The active site of peptide methionine sulfoxide reductase MsrA from Saccharophagus degradans poses a mixed chemical problem. Aromatic rings crowd around a cysteine and acidic side chains, so a binder has to complement a surface that is partly greasy and partly polar. All structures and outcomes below were computed with a structural model and remain plausible but untested predictions.

Target sequence: MSLFYAKPEKAKMPTEKTALKGRNVPIETAAEHFVSGMPLAPPYPSNMQQCVFGLGCFWGAERKFWQLPGVYVTAVGYSAGFTPNPTYEEVCSGSTGHNEVVLVVYNPSQVSFKKLLAVFWESHNPTQGMRQGNDLGTQYRSGVYVYSDEQAEQAEHSKQVVQAMLTEKGYGEITTEIIKAKEFYFAEAYHQQYLAKNPNGYCGLGGTGIVVPCD

Starting 66-residue minibinder: MKQKTPEEMLKEVEEEAKEALKNGLISREMKEEMMEELRELMEVSHFPFYHRAFEYMEYFKRLRNR

Co-folded model of the target and the binder:
């Protein structure tokens, strides 16, 4: 039986016991960023910080960040689920628990995490639960995955500010998860910087019209 | 620069598949399976639909130029 269709099951997180087995070998990905030429994989320069965002289809999401001055490198991948080293097809089945995410490695002297959060909130509808726009599934959920207590505090504070703005515009409750980052699994090379390689590709992201202060 | 609608994209893939079938490059069963898969994806989530549709368009391009 084919389970490629997102039904209620795809909008529901699996458990660790029900998730697909995956594998112990990383999925092959690009060595370098198509736009900047920077290495995709760690180690990164010691003066960089990193964070991970889920905000829907990661083709459009990655582009939002690589354009920003101060961002050293971006990559698309899978995180916050169970299956080790998942493939795109496995994630689309809804049986891995993973979110589609963007890794953002940045120089905090050139771009602040508050600025990255502003881009995150402005670039999607964070009130849609297990979907983004026309994309139904747990892999399209809104998420901020943090690497420090400072990032966690800034993310939670920004969520409070954004909730007030969205409520005023008639939106519901923010469904974004803000949690400690888990392992980031690089997506296939095909997906990396897709919209730079294919400018006419699909981008399903749209914001709510808010402007988020970042000073 | 204009993003095709899912309906427009589906029609474009079907036209390429018809041409490939006419030229003996794919079987009727292959065409039917490709089109049914795309229609099912389109009903569920647009990102996987576009991803697969773009793969099929590249496949047909390679078949024409072999």
């Amino acid at each position: 039986m084919s389970l490629f269709y997102a039904k209620p099951e795809k909008a529901k997180m699996p458990t660790e016991k029900t998730a697909l087995k995956g594998r112990n070998v990383p999925i092959e990905t690009a060595a370098e960023h198509f736009v900047s030429g920077m290495p995709l994989a760690p180690p990164y320069p010691s003066n960089m910080q990193q964070c991970v965002f889920g905000l829907g289809c990661f083709w459009g999401a990655e582009r939002k960040f690589w354009q920003l001055p101060g961002v050293y490198v971006t990559a698309v991948g899978y995180s916050a689920g169970f299956t080790p080293n998942p493939t795109y097809e496995e994630v689309c089945s809804g049986s891995t628990g993973h979110n589609e995410v963007v890794l953002v490695v940045y120089n905090p002297s050139q771009v602040s995490f508050k600025k990255l959060l502003a881009v995150f909130w402005e670039s999607h509808n964070p009130t849609q639960g297990m979907r983004q726009g026309n994309d139904l599934g747990t892999q399209y959920r809104s998420g901020v995955y943090v690497y420090s207590d400072e990032q966690a505090e800034q993310a939670e504070h920004s969520k409070q500010v954004v909730q007030a703005m969205l409520t005023e515009k008639g939106y519901g409750e923010i469904t974004t998860e803000i949690i400690k980052a888990k392992e980031f699994y690089f997506a296939e090379a095909y997906h990396q910087q897709y919209l730079a390689k294919n400018p006419n590709g699909y981008c399903g992201l749209g914001g709510t019209g808010i402007v988020v202060p970042c000073d | 620069m204009k993003q095709k609608t899912p309906e427009e994209m589906l029609k474009e893939v079907e036209e390429e598949a018809k041409e490939a079938l006419k030229n003996g490059l794919i079987s009727r069963e292959m065409k039917e399976e490709m089109m049914e898969e795309l229609r099912e994806l389109m009903e569920v989530s647009h990102f996987p639909f576009y991803h697969r549709a773009f793969e099929y368009m590249e496949y047909f391009k390679r078949l024409r130029n072999r």

At the start, binder helix 3 supplied most of the interface. Its F47 sat in a pocket formed by target C57, F58, W59, Y88, E100, Y140 and Y202, with binder H46, Y50, H51 and F54 around the rim.

## Round 1: V44I+H51Y

Predicted affinity increased with V44I+H51Y, and this variant became the parent sequence. In helix 3, Y51 kept the histidine's contacts with target W59, Y88, Y190 and H191 and added F4. In helix 2, where valine had only grazed the target, I44 rested against target K10. The larger ring at 51 may suit its aromatic surroundings, although this round did not separate the substitutions.

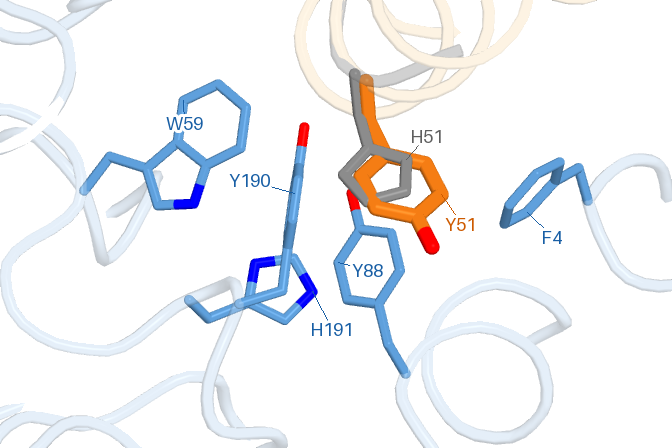
H51Y, with the old side chain gray and the new one orange, among target F4, W59, Y88, Y190 and H191 in blue. Only one of the repeated predictions is pictured each time, with dashes for its possible hydrogen bonds; the text counts only contacts that most of the models share.

## Round 2: I44Q+H46L+Y50M

I44Q+H46L+Y50M was far inferior by the score and was dropped. The binder could not be placed reliably, leaving no new contacts to interpret. Binder H46 and Y50 had both lain against target Y202, so removing both rings may have been costly, but Q44 could also have contributed.

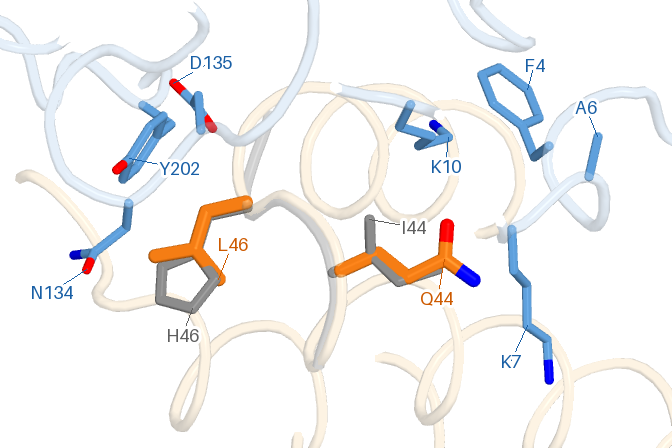
I44Q and H46L with target K10, N134, D135 and Y202.

## Round 3: I44Y+F47Q

With I44Y+F47Q, computed binding went up sharply, and both substitutions entered the parent sequence. Binder Q47 retained much of the phenylalanine's packing and added hydrogen bonds to target Y88, E100 and Y140. Its amide probably satisfied polar groups that a phenyl ring could only cover. Binder Y44 exchanged target K10 for A6 and L136, forming a backbone hydrogen bond with the latter, and may have shared in the gain.

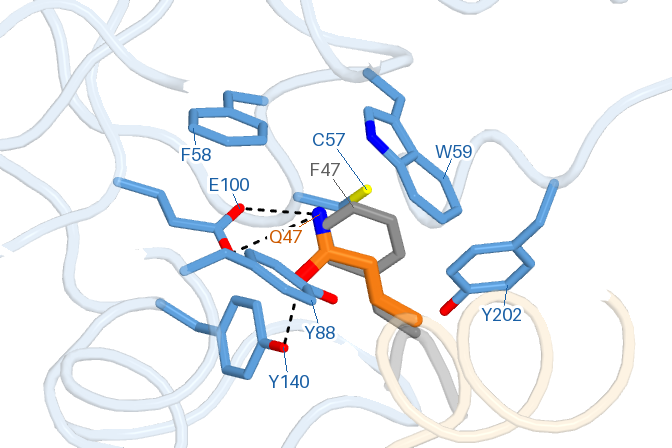
F47Q among target C57, F58, W59, Y88, E100, Y140 and Y202.

## Round 4: M1N+P48Y

M1N+P48Y left predicted affinity about level, so the parent sequence stood. In helix 3, proline had touched target F4, whereas Y48 lay against target Y88 and C92. At the binder's N-terminus, a backbone hydrogen bond to target N200 replaced packing on that residue. These exchanges apparently offered no net benefit.

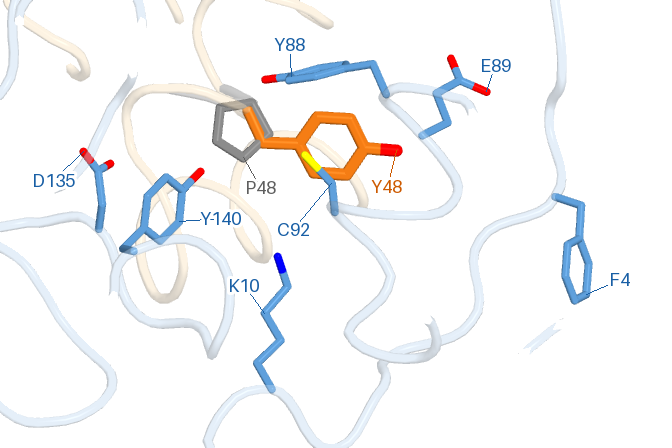
P48Y with target F4, Y88 and C92.

## Round 5: K2R+H46Y+F49L

Computed binding hardly moved with K2R+H46Y+F49L, which was not kept. Binder Y46 covered target N134 and Y202 as histidine had, though without the backbone hydrogen bond to N134. Position 2 still only brushed target N200, and neither residue at 49 made a lasting contact.

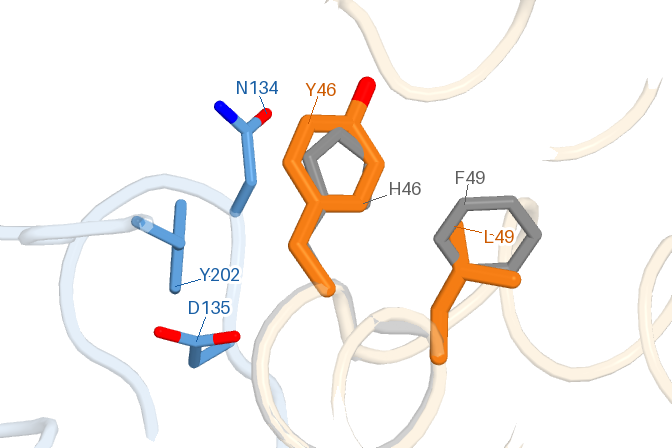
H46Y and F49L with target N134, D135 and Y202.

## Round 6: L41M+Y44N+Y51H

Predicted affinity decreased with L41M+Y44N+Y51H, and the variant was set aside. Binder L41, in helix 2, and Y51 had both touched target F4, and neither replacement did. Binder M41 met target Y5 instead, while N44 hydrogen-bonded to the backbone of target A6. Together with round 1, this suggested a preference for tyrosine over histidine at 51 without isolating it.

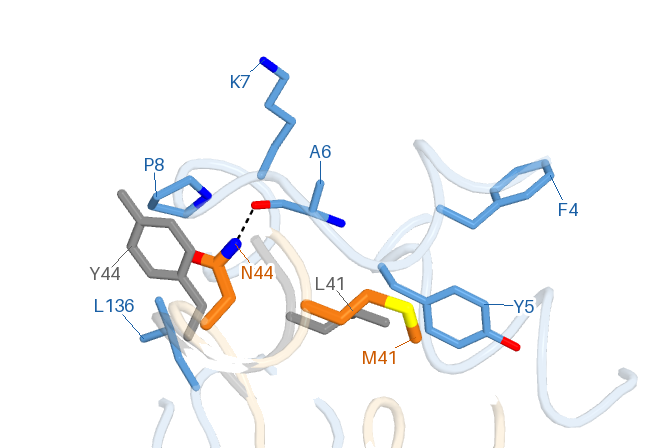
Y44N and L41M with target F4, Y5, A6, P8 and L136.

## Round 7: H46Y+Q47N+E55V

H46Y+Q47N+E55V sent computed binding steeply down and was discarded. Binder N47 still hydrogen-bonded to target Y88 and Y140, but lost the bond to E100 and the packing against W59 and Y88. Being one methylene shorter than glutamine, asparagine probably could not span the pocket. Binder Y46 had been tolerated in round 5, and any relief from removing binder E55's negative charge near target E89 did not rescue the variant.

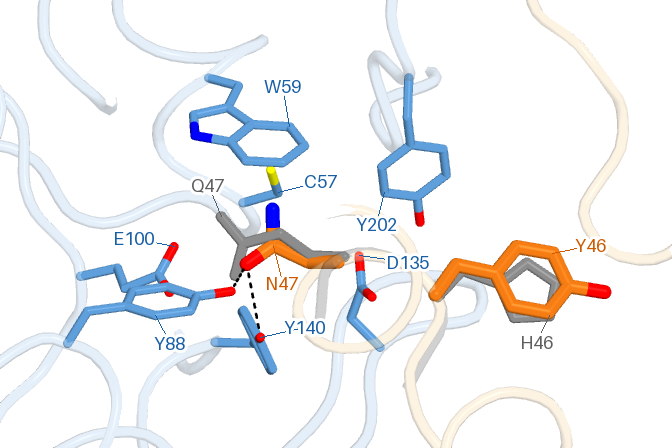
Q47N and H46Y with target W59, Y88, E100, Y140 and Y202.

## Round 8: M1Q+K2R+H46Y

M1Q+K2R+H46Y was slightly superior by the score and became the parent sequence. Binder Y46 preserved the histidine's packing on target N134 and Y202 and its backbone hydrogen bonds to N134 and D135. Binder Q1 and R2 only skimmed target N200. The contacts did not explain the small gain.

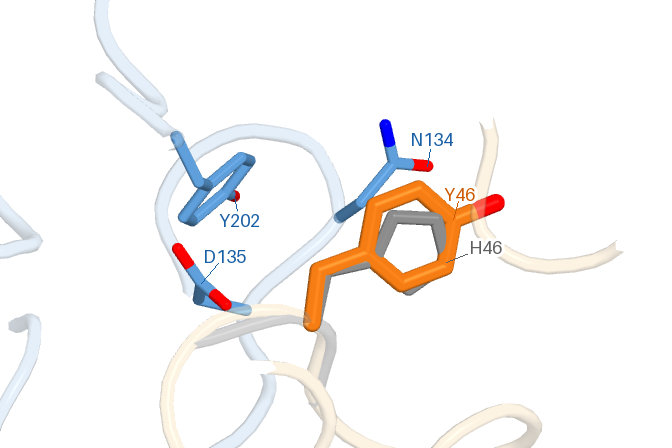
H46Y beside target N134, D135 and Y202.

## Round 9: Q1M+F54H

After Q1M+F54H, predicted affinity was essentially unchanged, and neither substitution was retained. In helix 3, F54 had leaned on target Y190, while H54 hydrogen-bonded to target Y194, perhaps an even trade. Binder position 1 remained peripheral.

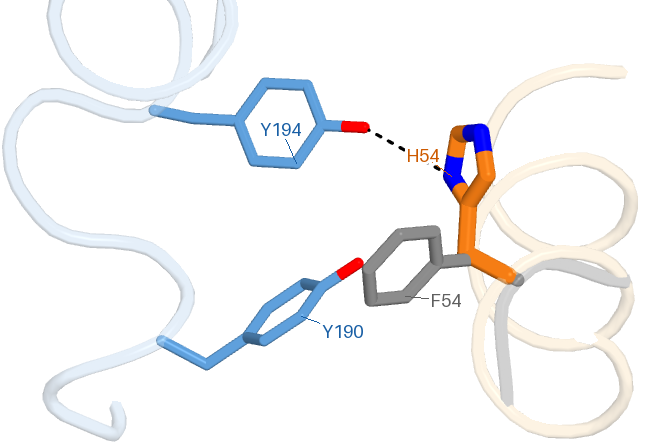
F54H with target Y190 and Y194.

## Round 10: Q3M+Q47H

Computed binding went down with Q3M+Q47H, leaving the parent sequence in place. Binder H47 filled the pocket and hydrogen-bonded to target W59, E100 and Y140, but no longer to Y88. Nearby, binder S45 and Y46 lost their bonds to the backbones of target L136 and N134, suggesting that the rigid ring shifted how the binder sat. Binder M3 also lacked glutamine's bond to the backbone of target Y202, so either substitution could have been responsible.

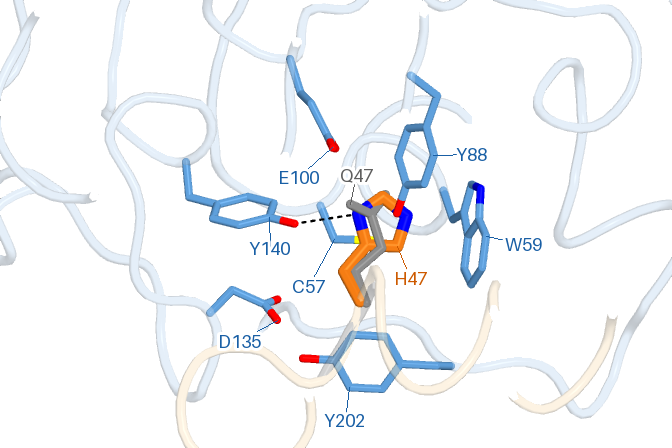
Q47H among target C57, W59, Y88, E100 and Y140.

## Round 11: Q1M+Y44I+Y46H

Q1M+Y44I+Y46H was slightly inferior by the score and was not adopted. Position 44 moved from target K7 to P8, E9 and L136, keeping its backbone bond, while binder H46 matched the tyrosine's contacts. Binder M1 gained a backbone hydrogen bond to target N200. The small loss was consistent with partly undoing round 8, though no contact clearly accounted for it.

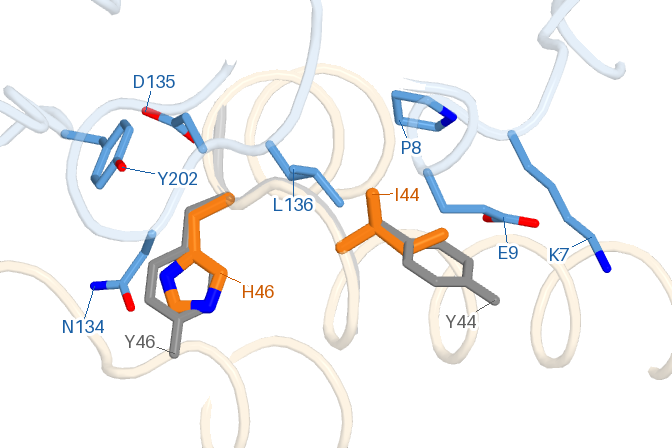
Y44I and Y46H with target K7, P8, E9, N134, L136 and Y202.

## Round 12: Y44V+Y46F

Y44V+Y46F roughly tied with the parent sequence by the score and did not replace it. Binder F46 reproduced the tyrosine's contacts, implying that the hydroxyl mattered little. Binder V44 touched target A6 and L136 in place of K7 and kept the backbone bond to L136. This tolerance of valine pointed to Q47 as the likelier source of the gain in round 3.

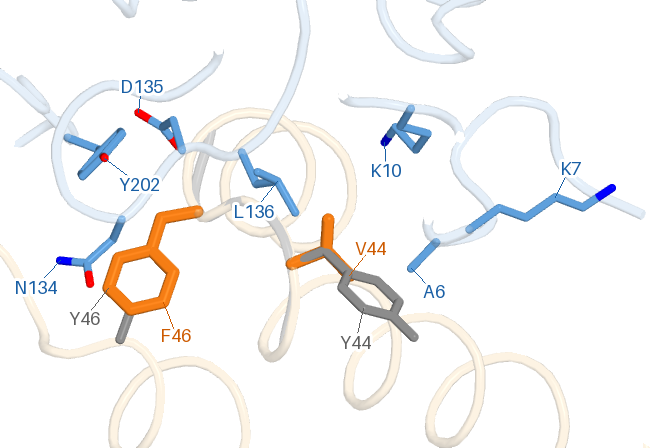
Y44V and Y46F with target A6, K7, N134, L136 and Y202.

## Round 13: K4I+P48A+F54H

Computed binding held steady with K4I+P48A+F54H, which was not carried forward. Binder A48 met target Y5, whereas proline had lightly touched target Y88, C92 and Y140. This time binder H54 rested on target Y190 as phenylalanine had, and I4, in the N-terminal loop, scarcely reached target N200. These positions appeared permissive.

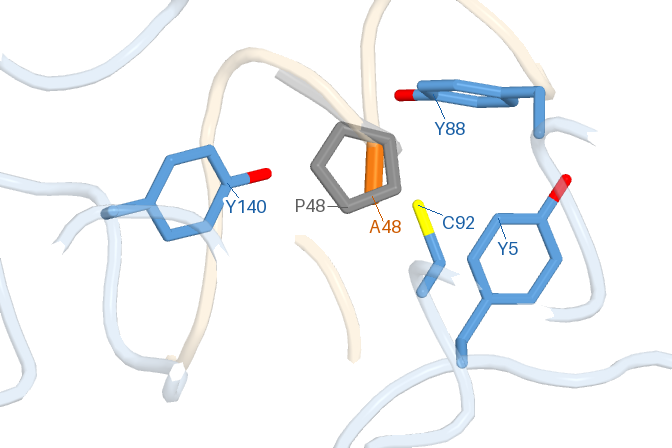
P48A with target Y5, Y88, C92 and Y140.

## Round 14: Q47I+Y51K

Predicted affinity decreased greatly with Q47I+Y51K, and the variant was rejected. No dependable bound structure emerged, so any explanation is inference. Isoleucine cannot make glutamine's side-chain hydrogen bonds to target Y88, E100 and Y140, and lysine put a flexible, charged chain where a ring had met target W59, Y88, Y190 and H191.

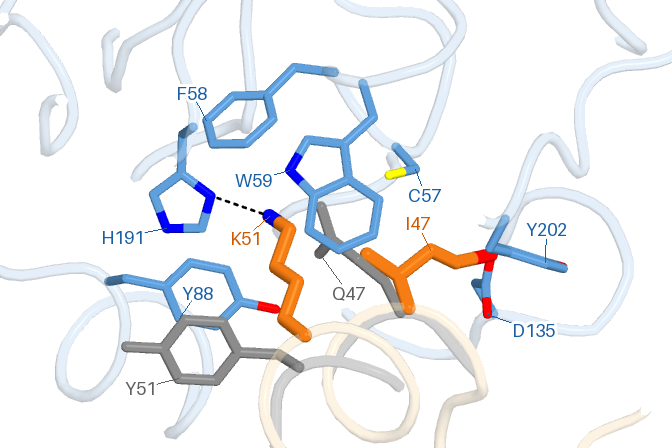
Q47I and Y51K with target C57, W59, Y88, H191 and Y202.

## Round 15: Y44I+S45N

Y44I+S45N was inferior by the score and was not kept. Binder I44 lost the tyrosine's contact with target K7 but held the backbone bond to L136. In the loop between helices 2 and 3, N45 preserved serine's hydrogen bond to target L136 and added packing there. The contacts left the loss largely unexplained, although the turn may accommodate a small residue more easily.

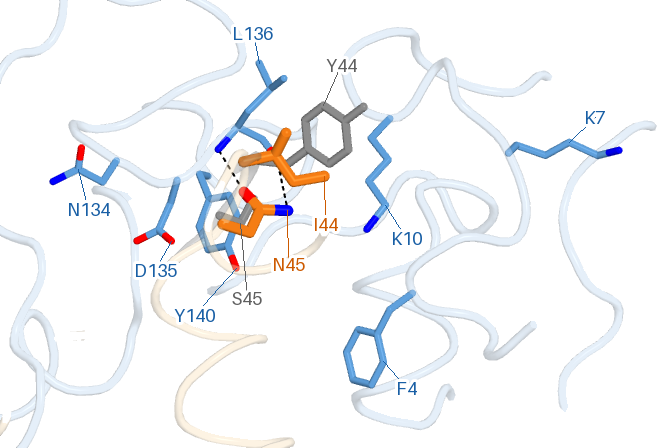
Y44I and S45N with target K7, N134, D135 and L136.

## The resulting design

The best design came from round 8 and was far superior to the start by the score, with a confidently predicted interface. It carried M1Q+K2R+V44Y+H46Y+F47Q+H51Y.

Final sequence: QRQKTPEEMLKEVEEEAKEALKNGLISREMKEEMMEELRELMEYSYQPFYYRAFEYMEYFKRLRNR

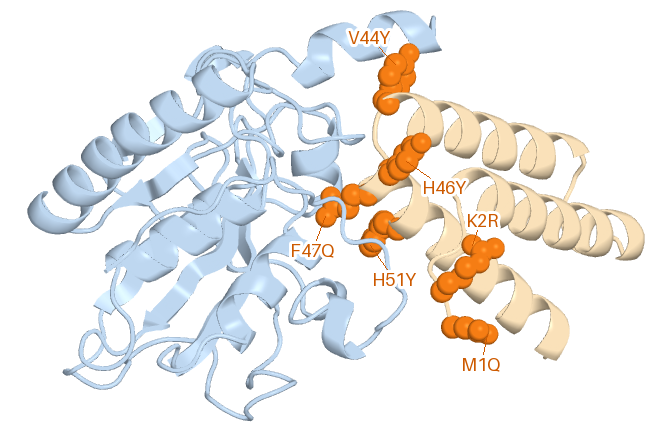
The final complex, with the target pale blue, the binder pale orange and the side chains that differ from the start as orange spheres.

Above all, the predictions favored glutamine at binder position 47, long enough to lie against target W59 while hydrogen-bonding to Y88, E100 and Y140. Around it, they favored tyrosine at 51 against target W59, Y88, Y190 and H191, and an aromatic ring at 46 against target N134 and Y202. Binder Q3 and Y50 also covered target Y202. Binder residues 44 to 47 gripped target N134 to L136 largely through backbone hydrogen bonds, with serine retained at 45 and either tyrosine or valine acceptable at 44. Binder positions 1, 2, 4, 48, 49 and 54 tolerated the replacements tried.

The predictions disfavored variants with a nonpolar, shorter or ring-shaped side chain at 47, histidine or lysine at 51, or loss of the rings at both 46 and 50. Because every round combined substitutions, these preferences for individual positions remain inferences.